Fitting a nanobody to chorismate mutase

The surface this nanobody covers on an actinomycete chorismate mutase is made of short stretches of helix and the loops beside them, with hydrophobic and charged side chains close together.

The target sequence is: MLALRGATQVASNDPHEIVRATTELLRELVTRNALDPADLISIWFTASPDLTAAYPARAAREMGFVDVPLMCASEIDVPGGSPRAVRVLIHTHSARPRAEAAHVYLHGAASLRPDLVTGAPAGSVEA

The starting nanobody is: DVQLQASGGGSVQAGGSLRLSCVASQNLSDLYSMGWYRQVPGSQRERVALILSTFIFYAGSVEGRFTISRDNAKNSIYLQMNNLKPEDSAVYYCRAYRKTDYWGQGTQVTVSS

Folding the sequences together gives this model.
Amino acid sequence: MLALRGATQVASNDPHEIVRATTELLRELVTRNALDPADLISIWFTASPDLTAAYPARAAREMGFVDVPLMCASEIDVPGGSPRAVRVLIHTHSARPRAEAAHVYLHGAASLRPDLVTGAPAGSVEA
Amino acid sequence: DVQLQASGGGSVQAGGSLRLSCVASQNLSDLYSMGWYRQVPGSQRERVALILSTFIFYAGSVEGRFTISRDNAKNSIYLQMNNLKPEDSAVYYCRAYRKTDYWGQGTQVTVSS
């Protein structure tokens, strides 16, 4: 079993932006980890408290993740936390060791420079 | 119960093209994920291409050279393989998944240098 993490940031609390950014994040996770819909155990989404306009799980359903359990939650509102953040946690059947997991972090300042979000799979900038 | 019939394999020179076909025994809606996998003897089966709803994913080694497509009217998926390389030689399997896996019997592709 393998767990995968990802995060992204949206420009605004807008339903289309939330779904688009979440779709982009999921596509990267599927591509970089060669994810197989049959192996997925669960997908968990969290959103910072300022994101209320759509469930990020809608992106997963629209992409065709229709057989895997999906859950959305609002994040605790810790002062100084990143705004407009969507985070994802995926559990999947896998023979790969934990060290081979390709976690995906699209740049947290991407709302100012969208062209930089796809530039680097920078790894663990945040926990 | 879904049965899948794969065809279109064969021998080809490097740089050549082949088109694989996979016909399902019944109409598969867009809710099925469908794909092509390949296996070289002694290795694990590897994913080559996946259709998930309207989204398409390729292995890095084949991106730009292979194209997966679906024709729901013919209950079929295809894999167009261009600019074939000797390392593409394998048995190719089609797959359909929704709640349960369905696999075709495989078709051999051999690319000679």

Residues are numbered sequentially along each chain, without an antibody numbering scheme. All structures and changes in binding here are computed, not measured. Each step makes one mutation in the parent sequence, meaning the best design so far, and is judged against it.

Problem: In the model, does methionine in place of Arg95, in the binder's CDR3, tighten or loosen the complex?

Solution: It loosens the modelled complex greatly. Arg95 forms a salt bridge with the target's Asp36, which neutral methionine cannot do, and the variant finds no reliable binding position. Arginine stays.

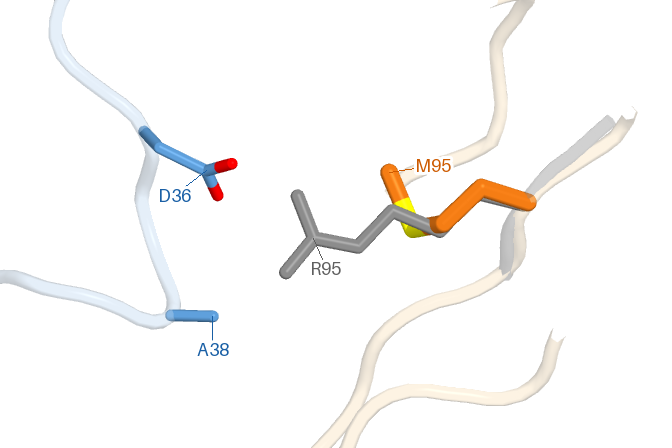
Methionine in place of Arg95, overlaid on the parent pose near Asp36 and Ala38, with the old side chain gray, the new one orange and target residues blue. Dashes in these pictures mark polar contacts in a single prediction; the text follows the consensus of the predictions, so the two can differ.

Problem: How is the favourability of binding affected by methionine in place of Phe55, in CDR2?

Solution: It goes up in the prediction. Phenylalanine lies against the target's Thr23, Arg27 and Met63, and methionine keeps the latter two. Elsewhere, the binder's Ser33 meets the target's Pro37, and Arg95 adds a salt bridge to the target's Asp39. The flexible chain may let the nanobody settle more closely. Met55 joins the parent sequence.

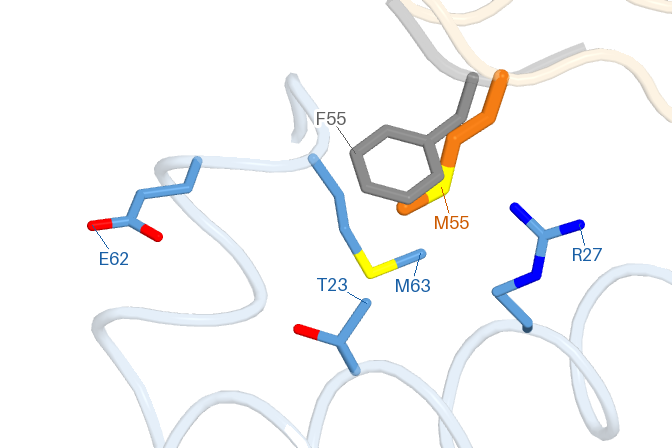
Methionine in place of Phe55, with the target's Thr23, Arg27, Glu62 and Met63.

Problem: With asparagine in place of Ser33, in CDR1, does the binder attach better than before?

Solution: No, it is predicted to attach far less well. Both residues touch the target's Pro37, but the binder's Arg95 loses its bridge to Asp39, and new contacts with the target's Thr23 and Asp67 do not compensate. The larger side chain may nudge the interface out of line. Serine stays.

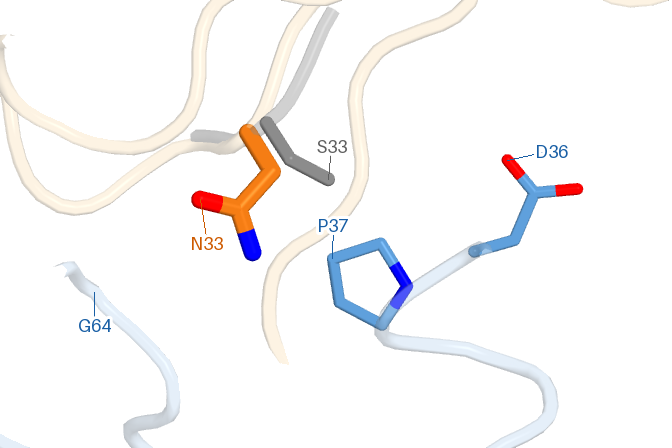
Asparagine in place of Ser33, with the target's Asp36, Pro37 and Gly64.

Problem: Does tyrosine in place of Leu50, in CDR2, tighten or loosen the modelled complex?

Solution: It loosens it sharply in the model. Tyrosine keeps leucine's contact with the target's Pro37 and adds a hydrogen bond to the Leu35 backbone. However, the binder's Ser33 leaves Pro37, its Phe57 leaves the target's Arg27, and its Arg47 trades a bond to the target's Val30 backbone for one to Ala34. The ring probably displaces its neighbours, and leucine is kept.

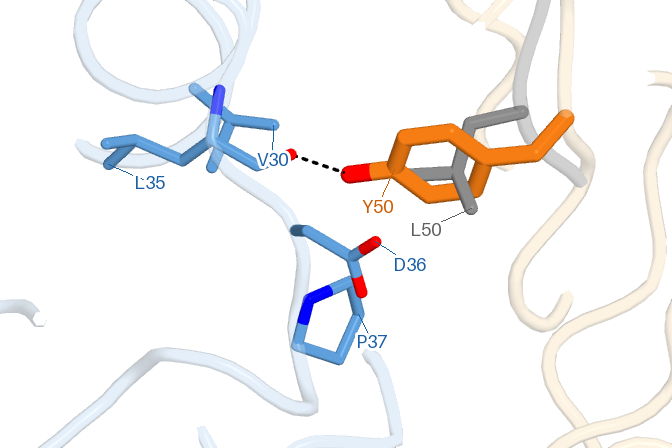
Tyrosine in place of Leu50, with the target's Val30, Leu35, Asp36 and Pro37.

Problem: What does histidine in place of Phe57, in CDR2, do to the favourability of binding?

Solution: Predicted favourability drops steeply. Phenylalanine rests on the target's Arg27 and Val30, while with histidine the model cannot place the binder with confidence. A smaller, more polar ring seems a poor cover for this patch, so Phe57 remains.

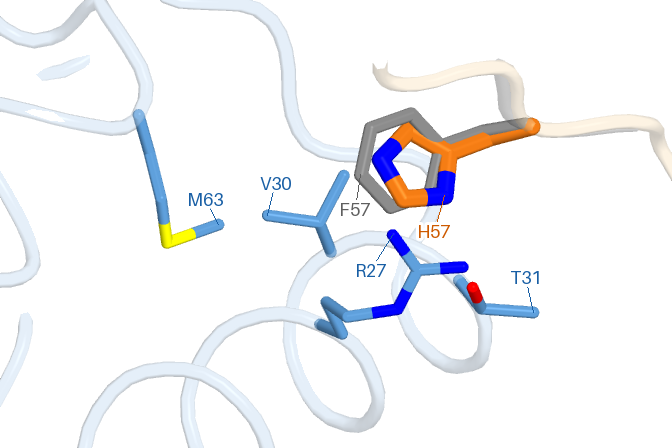
Histidine in place of Phe57, overlaid on the parent pose near the target's Arg27, Val30, Thr31 and Met63.

Problem: Does the binder attach better with threonine in place of its Arg95?

Solution: No, its predicted attachment is much weaker. Arginine now bridges the target's Asp36 and Asp39. Threonine has neither the charge nor the reach, and no dependable pose emerges. The parent is unchanged.

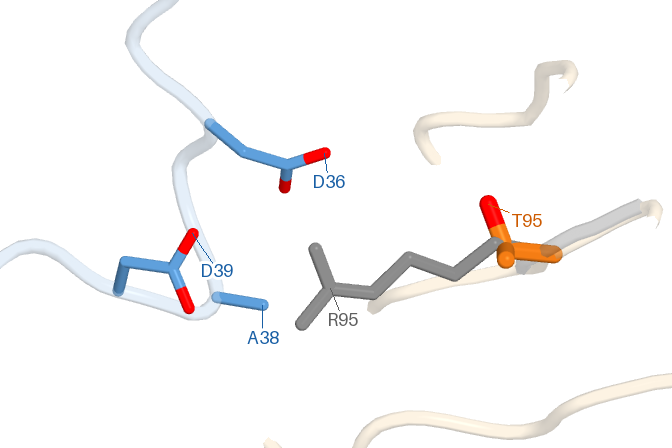
Threonine in place of Arg95, overlaid on the parent pose near the target's Asp36, Ala38 and Asp39.

Problem: In the model, does asparagine in place of Ser53, in CDR2, tighten or loosen the complex?

Solution: It tightens the modelled complex. Serine only grazes the target's Glu62 and Met63, whereas the longer asparagine hydrogen-bonds to the Glu62 backbone. The binder's Tyr32 also gains contact with the target's Val66, and its Tyr97 bonds to Asp67, though its Leu52 leaves Met63. The added hydrogen bonds plausibly explain the gain, and Asn53 is carried forward.

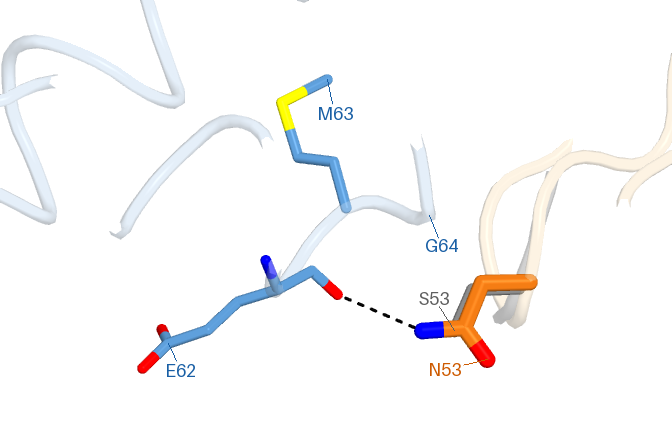
Asparagine in place of Ser53, with the target's Glu62, Met63 and Gly64.

Problem: How is the favourability of binding affected by isoleucine in place of Tyr32, in CDR1?

Solution: It rises in the prediction. Isoleucine keeps tyrosine's contacts with the target's Val66 and Asp67 and also reaches Pro37. A compact, branched hydrophobe appears to fit between proline and valine better than a flat ring. Ile32 enters the parent sequence.

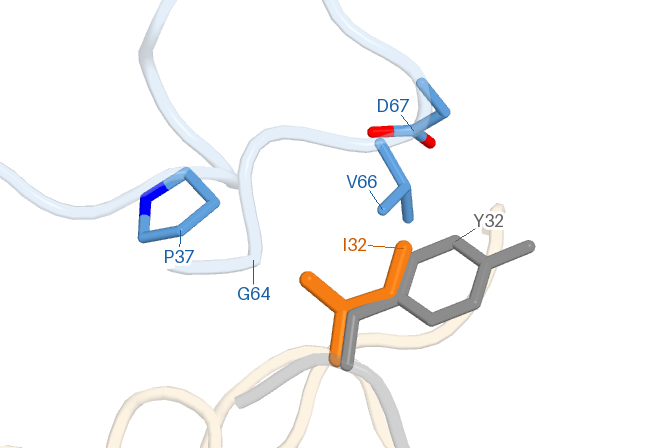
Isoleucine in place of Tyr32, with the target's Pro37, Gly64, Val66 and Asp67.

Problem: With aspartate in place of the binder's Asn53, does it attach better than before?

Solution: No, it is expected to attach far less well, and its position becomes uncertain. Asparagine can donate a hydrogen bond to the target's Glu62 backbone. Aspartate has a similar shape but cannot donate, and its charge may be repelled by the glutamate. Asparagine stays.

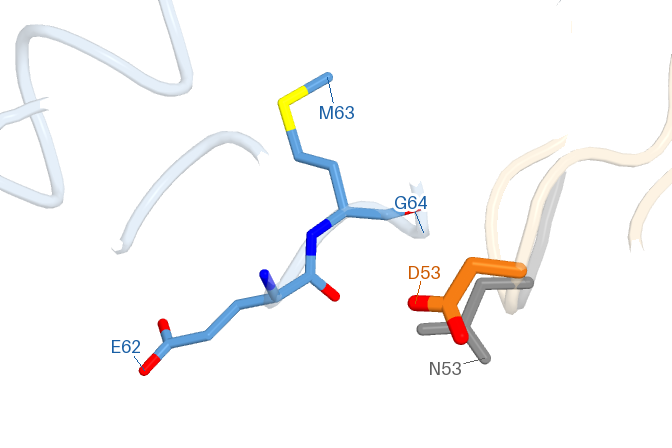
Aspartate in place of Asn53, overlaid on the parent pose near the target's Glu62, Met63 and Gly64.

Problem: Does aspartate in place of the binder's Phe57 tighten or loosen the modelled complex?

Solution: It loosens it greatly in the model. Aspartate might seem a partner for the target's Arg27, but it makes no lasting contact where the ring covered Arg27 and Val30. The binder shifts, and its Ile32, Gln44 and Arg47 lose hold of the target's Pro37, Ala95 and Val30, respectively. Phenylalanine is retained.

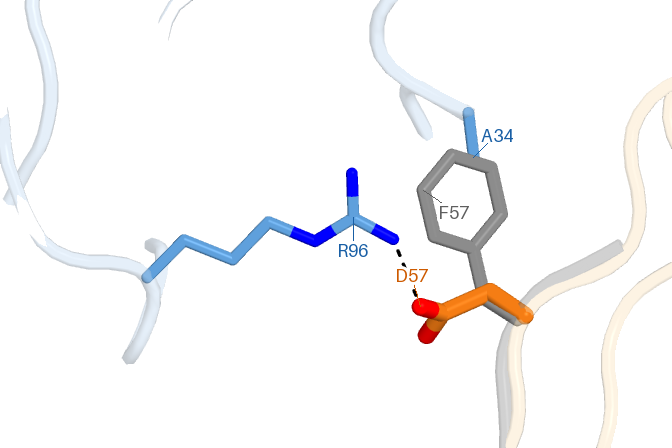
Aspartate in place of Phe57, with the old binder overlaid on the new pose and the target's Ala34 and Arg96 drawn.

Problem: What does serine in place of the binder's Arg95 do to the favourability of binding?

Solution: Computed favourability falls a long way. Serine cannot replace the salt bridges to the target's Asp36 and Asp39, and again no convincing pose is found. Neutral residues, long or short, seem unable to serve here, so Arg95 stays.

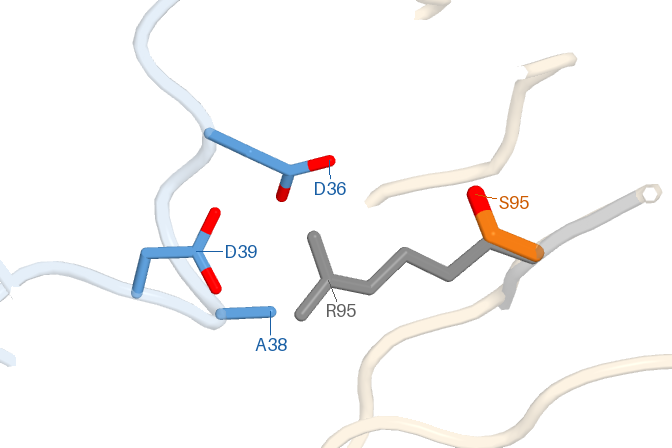
Serine in place of Arg95, overlaid on the parent pose near the target's Asp36, Ala38 and Asp39.

Problem: Does the binder attach better with phenylalanine in place of Tyr97, in CDR3?

Solution: No, it is predicted to attach less well. The ring still lies on the target's Pro37 and Ala38, but the hydrogen bond and packing with Asp67 disappear. Only a hydroxyl separates these residues, which suggests that it earns its place. Tyrosine stays.

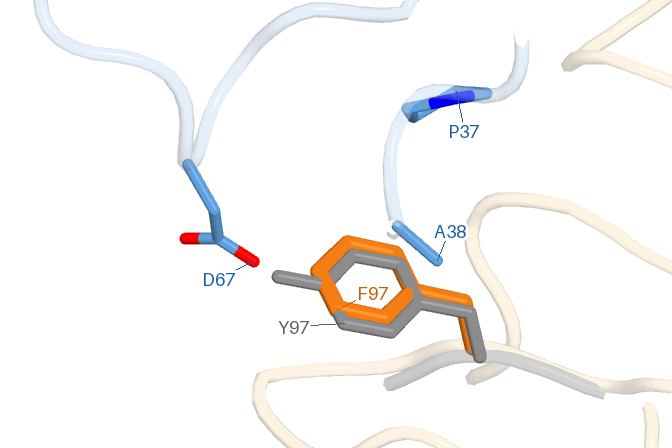
Phenylalanine in place of Tyr97, with the target's Pro37, Ala38 and Asp67.

Problem: In the model, does alanine in place of the binder's Ile32 tighten or loosen the complex?

Solution: It loosens the modelled complex severely. Isoleucine sits against the target's Pro37, Val66 and Asp67, while alanine merely brushes Gly64, Val66 and Asp67. The binder's Arg98 and Lys99 pick up bonds to Asp67, but its Tyr97 loses one there, its Ser33 loses one to Asp36, and its Gln44 leaves the target's Ala95. Alanine is probably too small to brace this region, and Ile32 remains.

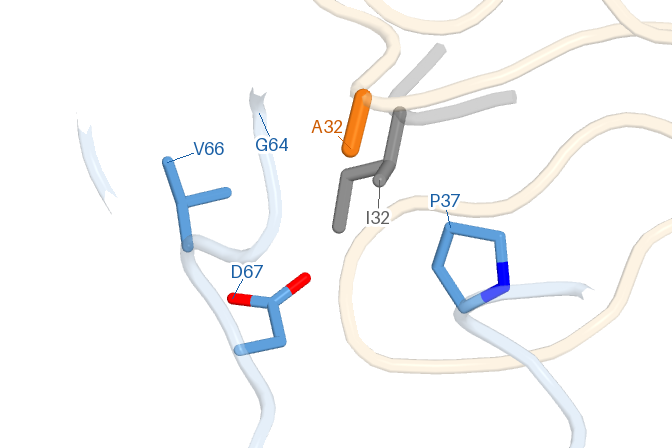
Alanine in place of Ile32, with the target's Pro37, Gly64, Val66 and Asp67.

Problem: How is the favourability of binding affected by lysine in place of the binder's Ile32?

Solution: It goes down in the prediction. Lysine touches only the target's Val66, giving up Pro37 and forming no salt bridge with Asp67, which also loses its bond to the binder's Tyr97. Hydrophobic fit seems to matter more than charge here. Isoleucine is kept.

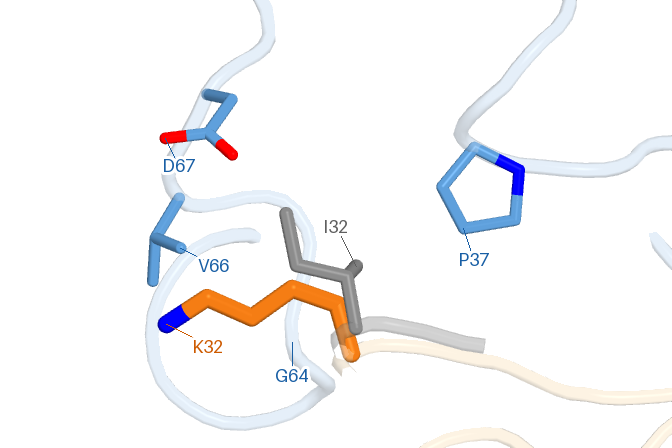
Lysine in place of Ile32, with the target's Pro37, Gly64, Val66 and Asp67.

Problem: With lysine in place of the binder's Arg95, does it attach better than before?

Solution: No, modelled attachment is far weaker. Lysine bridges the target's Asp36 but misses Asp39. The binder's Leu50 gains contact with Pro37, but its Ile32, Ser33 and Gln44 lose contacts. Arginine's broad, forked tip probably spans the aspartates in a way a single amine cannot, and it stays.

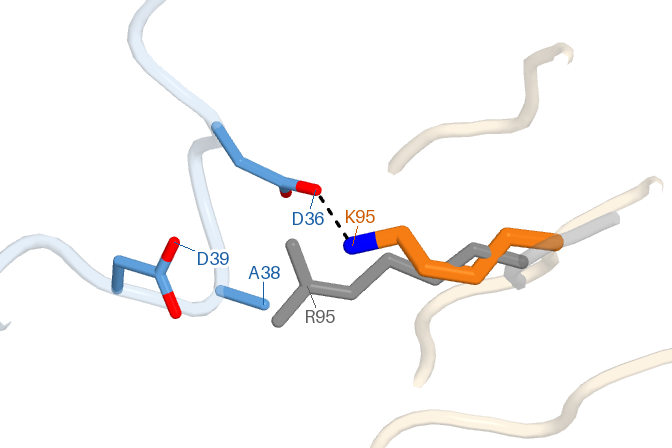
Lysine in place of Arg95, with the target's Asp36, Ala38 and Asp39.

Problem: Does methionine in place of Leu52, in CDR2, tighten or loosen the modelled complex?

Solution: Neither; predicted binding is about the same. Both residues touch the target's Pro37 and Phe65, and methionine swaps Gly64 for Met63. The site seems to accept either hydrophobe, and the parent keeps leucine.

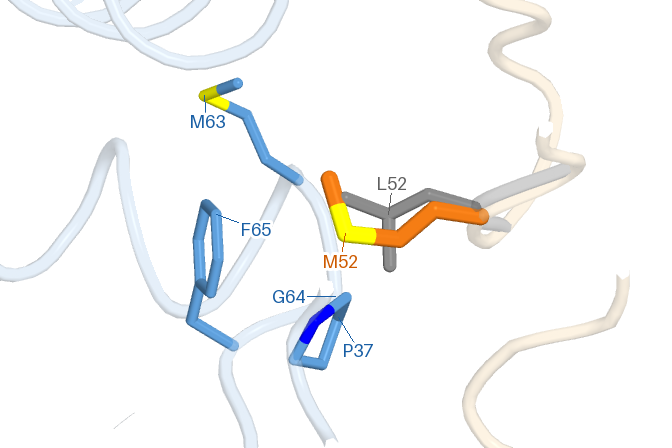
Methionine in place of Leu52, with the target's Pro37, Met63, Gly64 and Phe65.

Problem: What does isoleucine in place of the binder's Leu50 do to the favourability of binding?

Solution: Predicted favourability declines. Leucine now rests against the target's Asp36, and so does isoleucine, so the contacts do not explain the loss. Leucine stays.

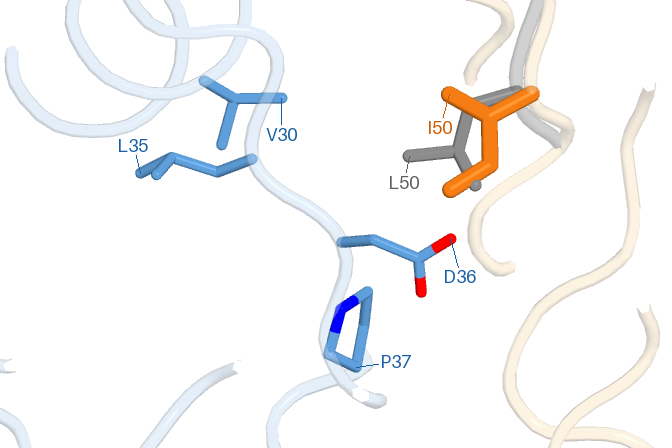
Isoleucine in place of Leu50, with the target's Val30, Leu35, Asp36 and Pro37.

Problem: Does the binder attach better with asparagine in place of its Phe57?

Solution: No, it is predicted to attach much less well. Asparagine touches the target's Val30 and hydrogen-bonds to Thr31, but leaves Arg27. As with histidine and aspartate, a polar group apparently cannot replace the broad hydrophobic ring. Phe57 remains.

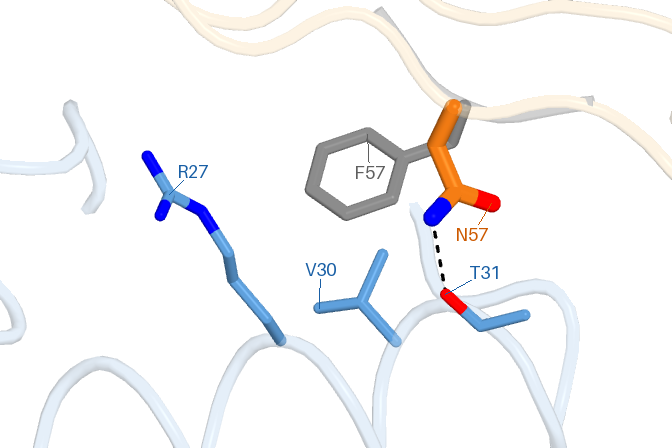
Asparagine in place of Phe57, with the target's Arg27, Val30 and Thr31.

The best design carries Ile32, Asn53 and Met55. It is predicted to bind far better than the starting nanobody, with a confidently modelled interface.

Its sequence is: DVQLQASGGGSVQAGGSLRLSCVASQNLSDLISMGWYRQVPGSQRERVALILNTMIFYAGSVEGRFTISRDNAKNSIYLQMNNLKPEDSAVYYCRAYRKTDYWGQGTQVTVSS

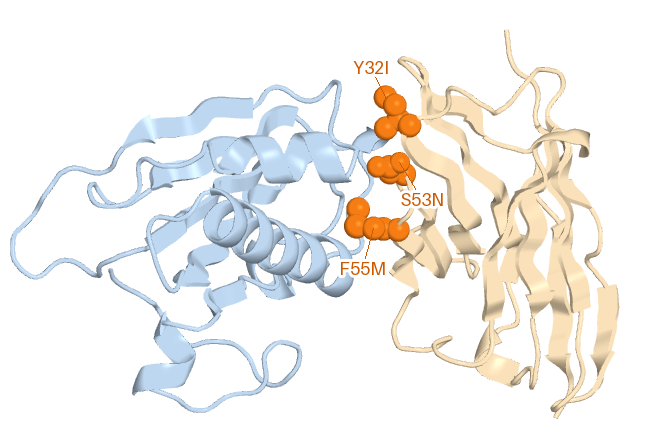
The final complex, with the target pale blue, the binder pale orange and the mutated side chains as orange spheres.

So what does this target want? The predictions favour arginine at binder position 95, spanning the target's Asp36 and Asp39, while the binder's Ser33 and framework Tyr37 also hydrogen-bond to Asp36. Around the target's Pro37 they favour isoleucine at 32, leucine or methionine at 52, and tyrosine at 97, whose hydroxyl reaches Asp67. On the target's Arg27, Val30 and Met63, they favour phenylalanine at 57 and methionine at 55. At 53 they favour asparagine, a neutral donor for the Glu62 backbone.

They disfavour neutral residues and even lysine at binder position 95, polar residues at 57, negative charge at 53, alanine or lysine at 32, added bulk at 33, and tyrosine or isoleucine in place of Leu50. In these models, a new hydrogen bond does not pay when it costs the packing around it.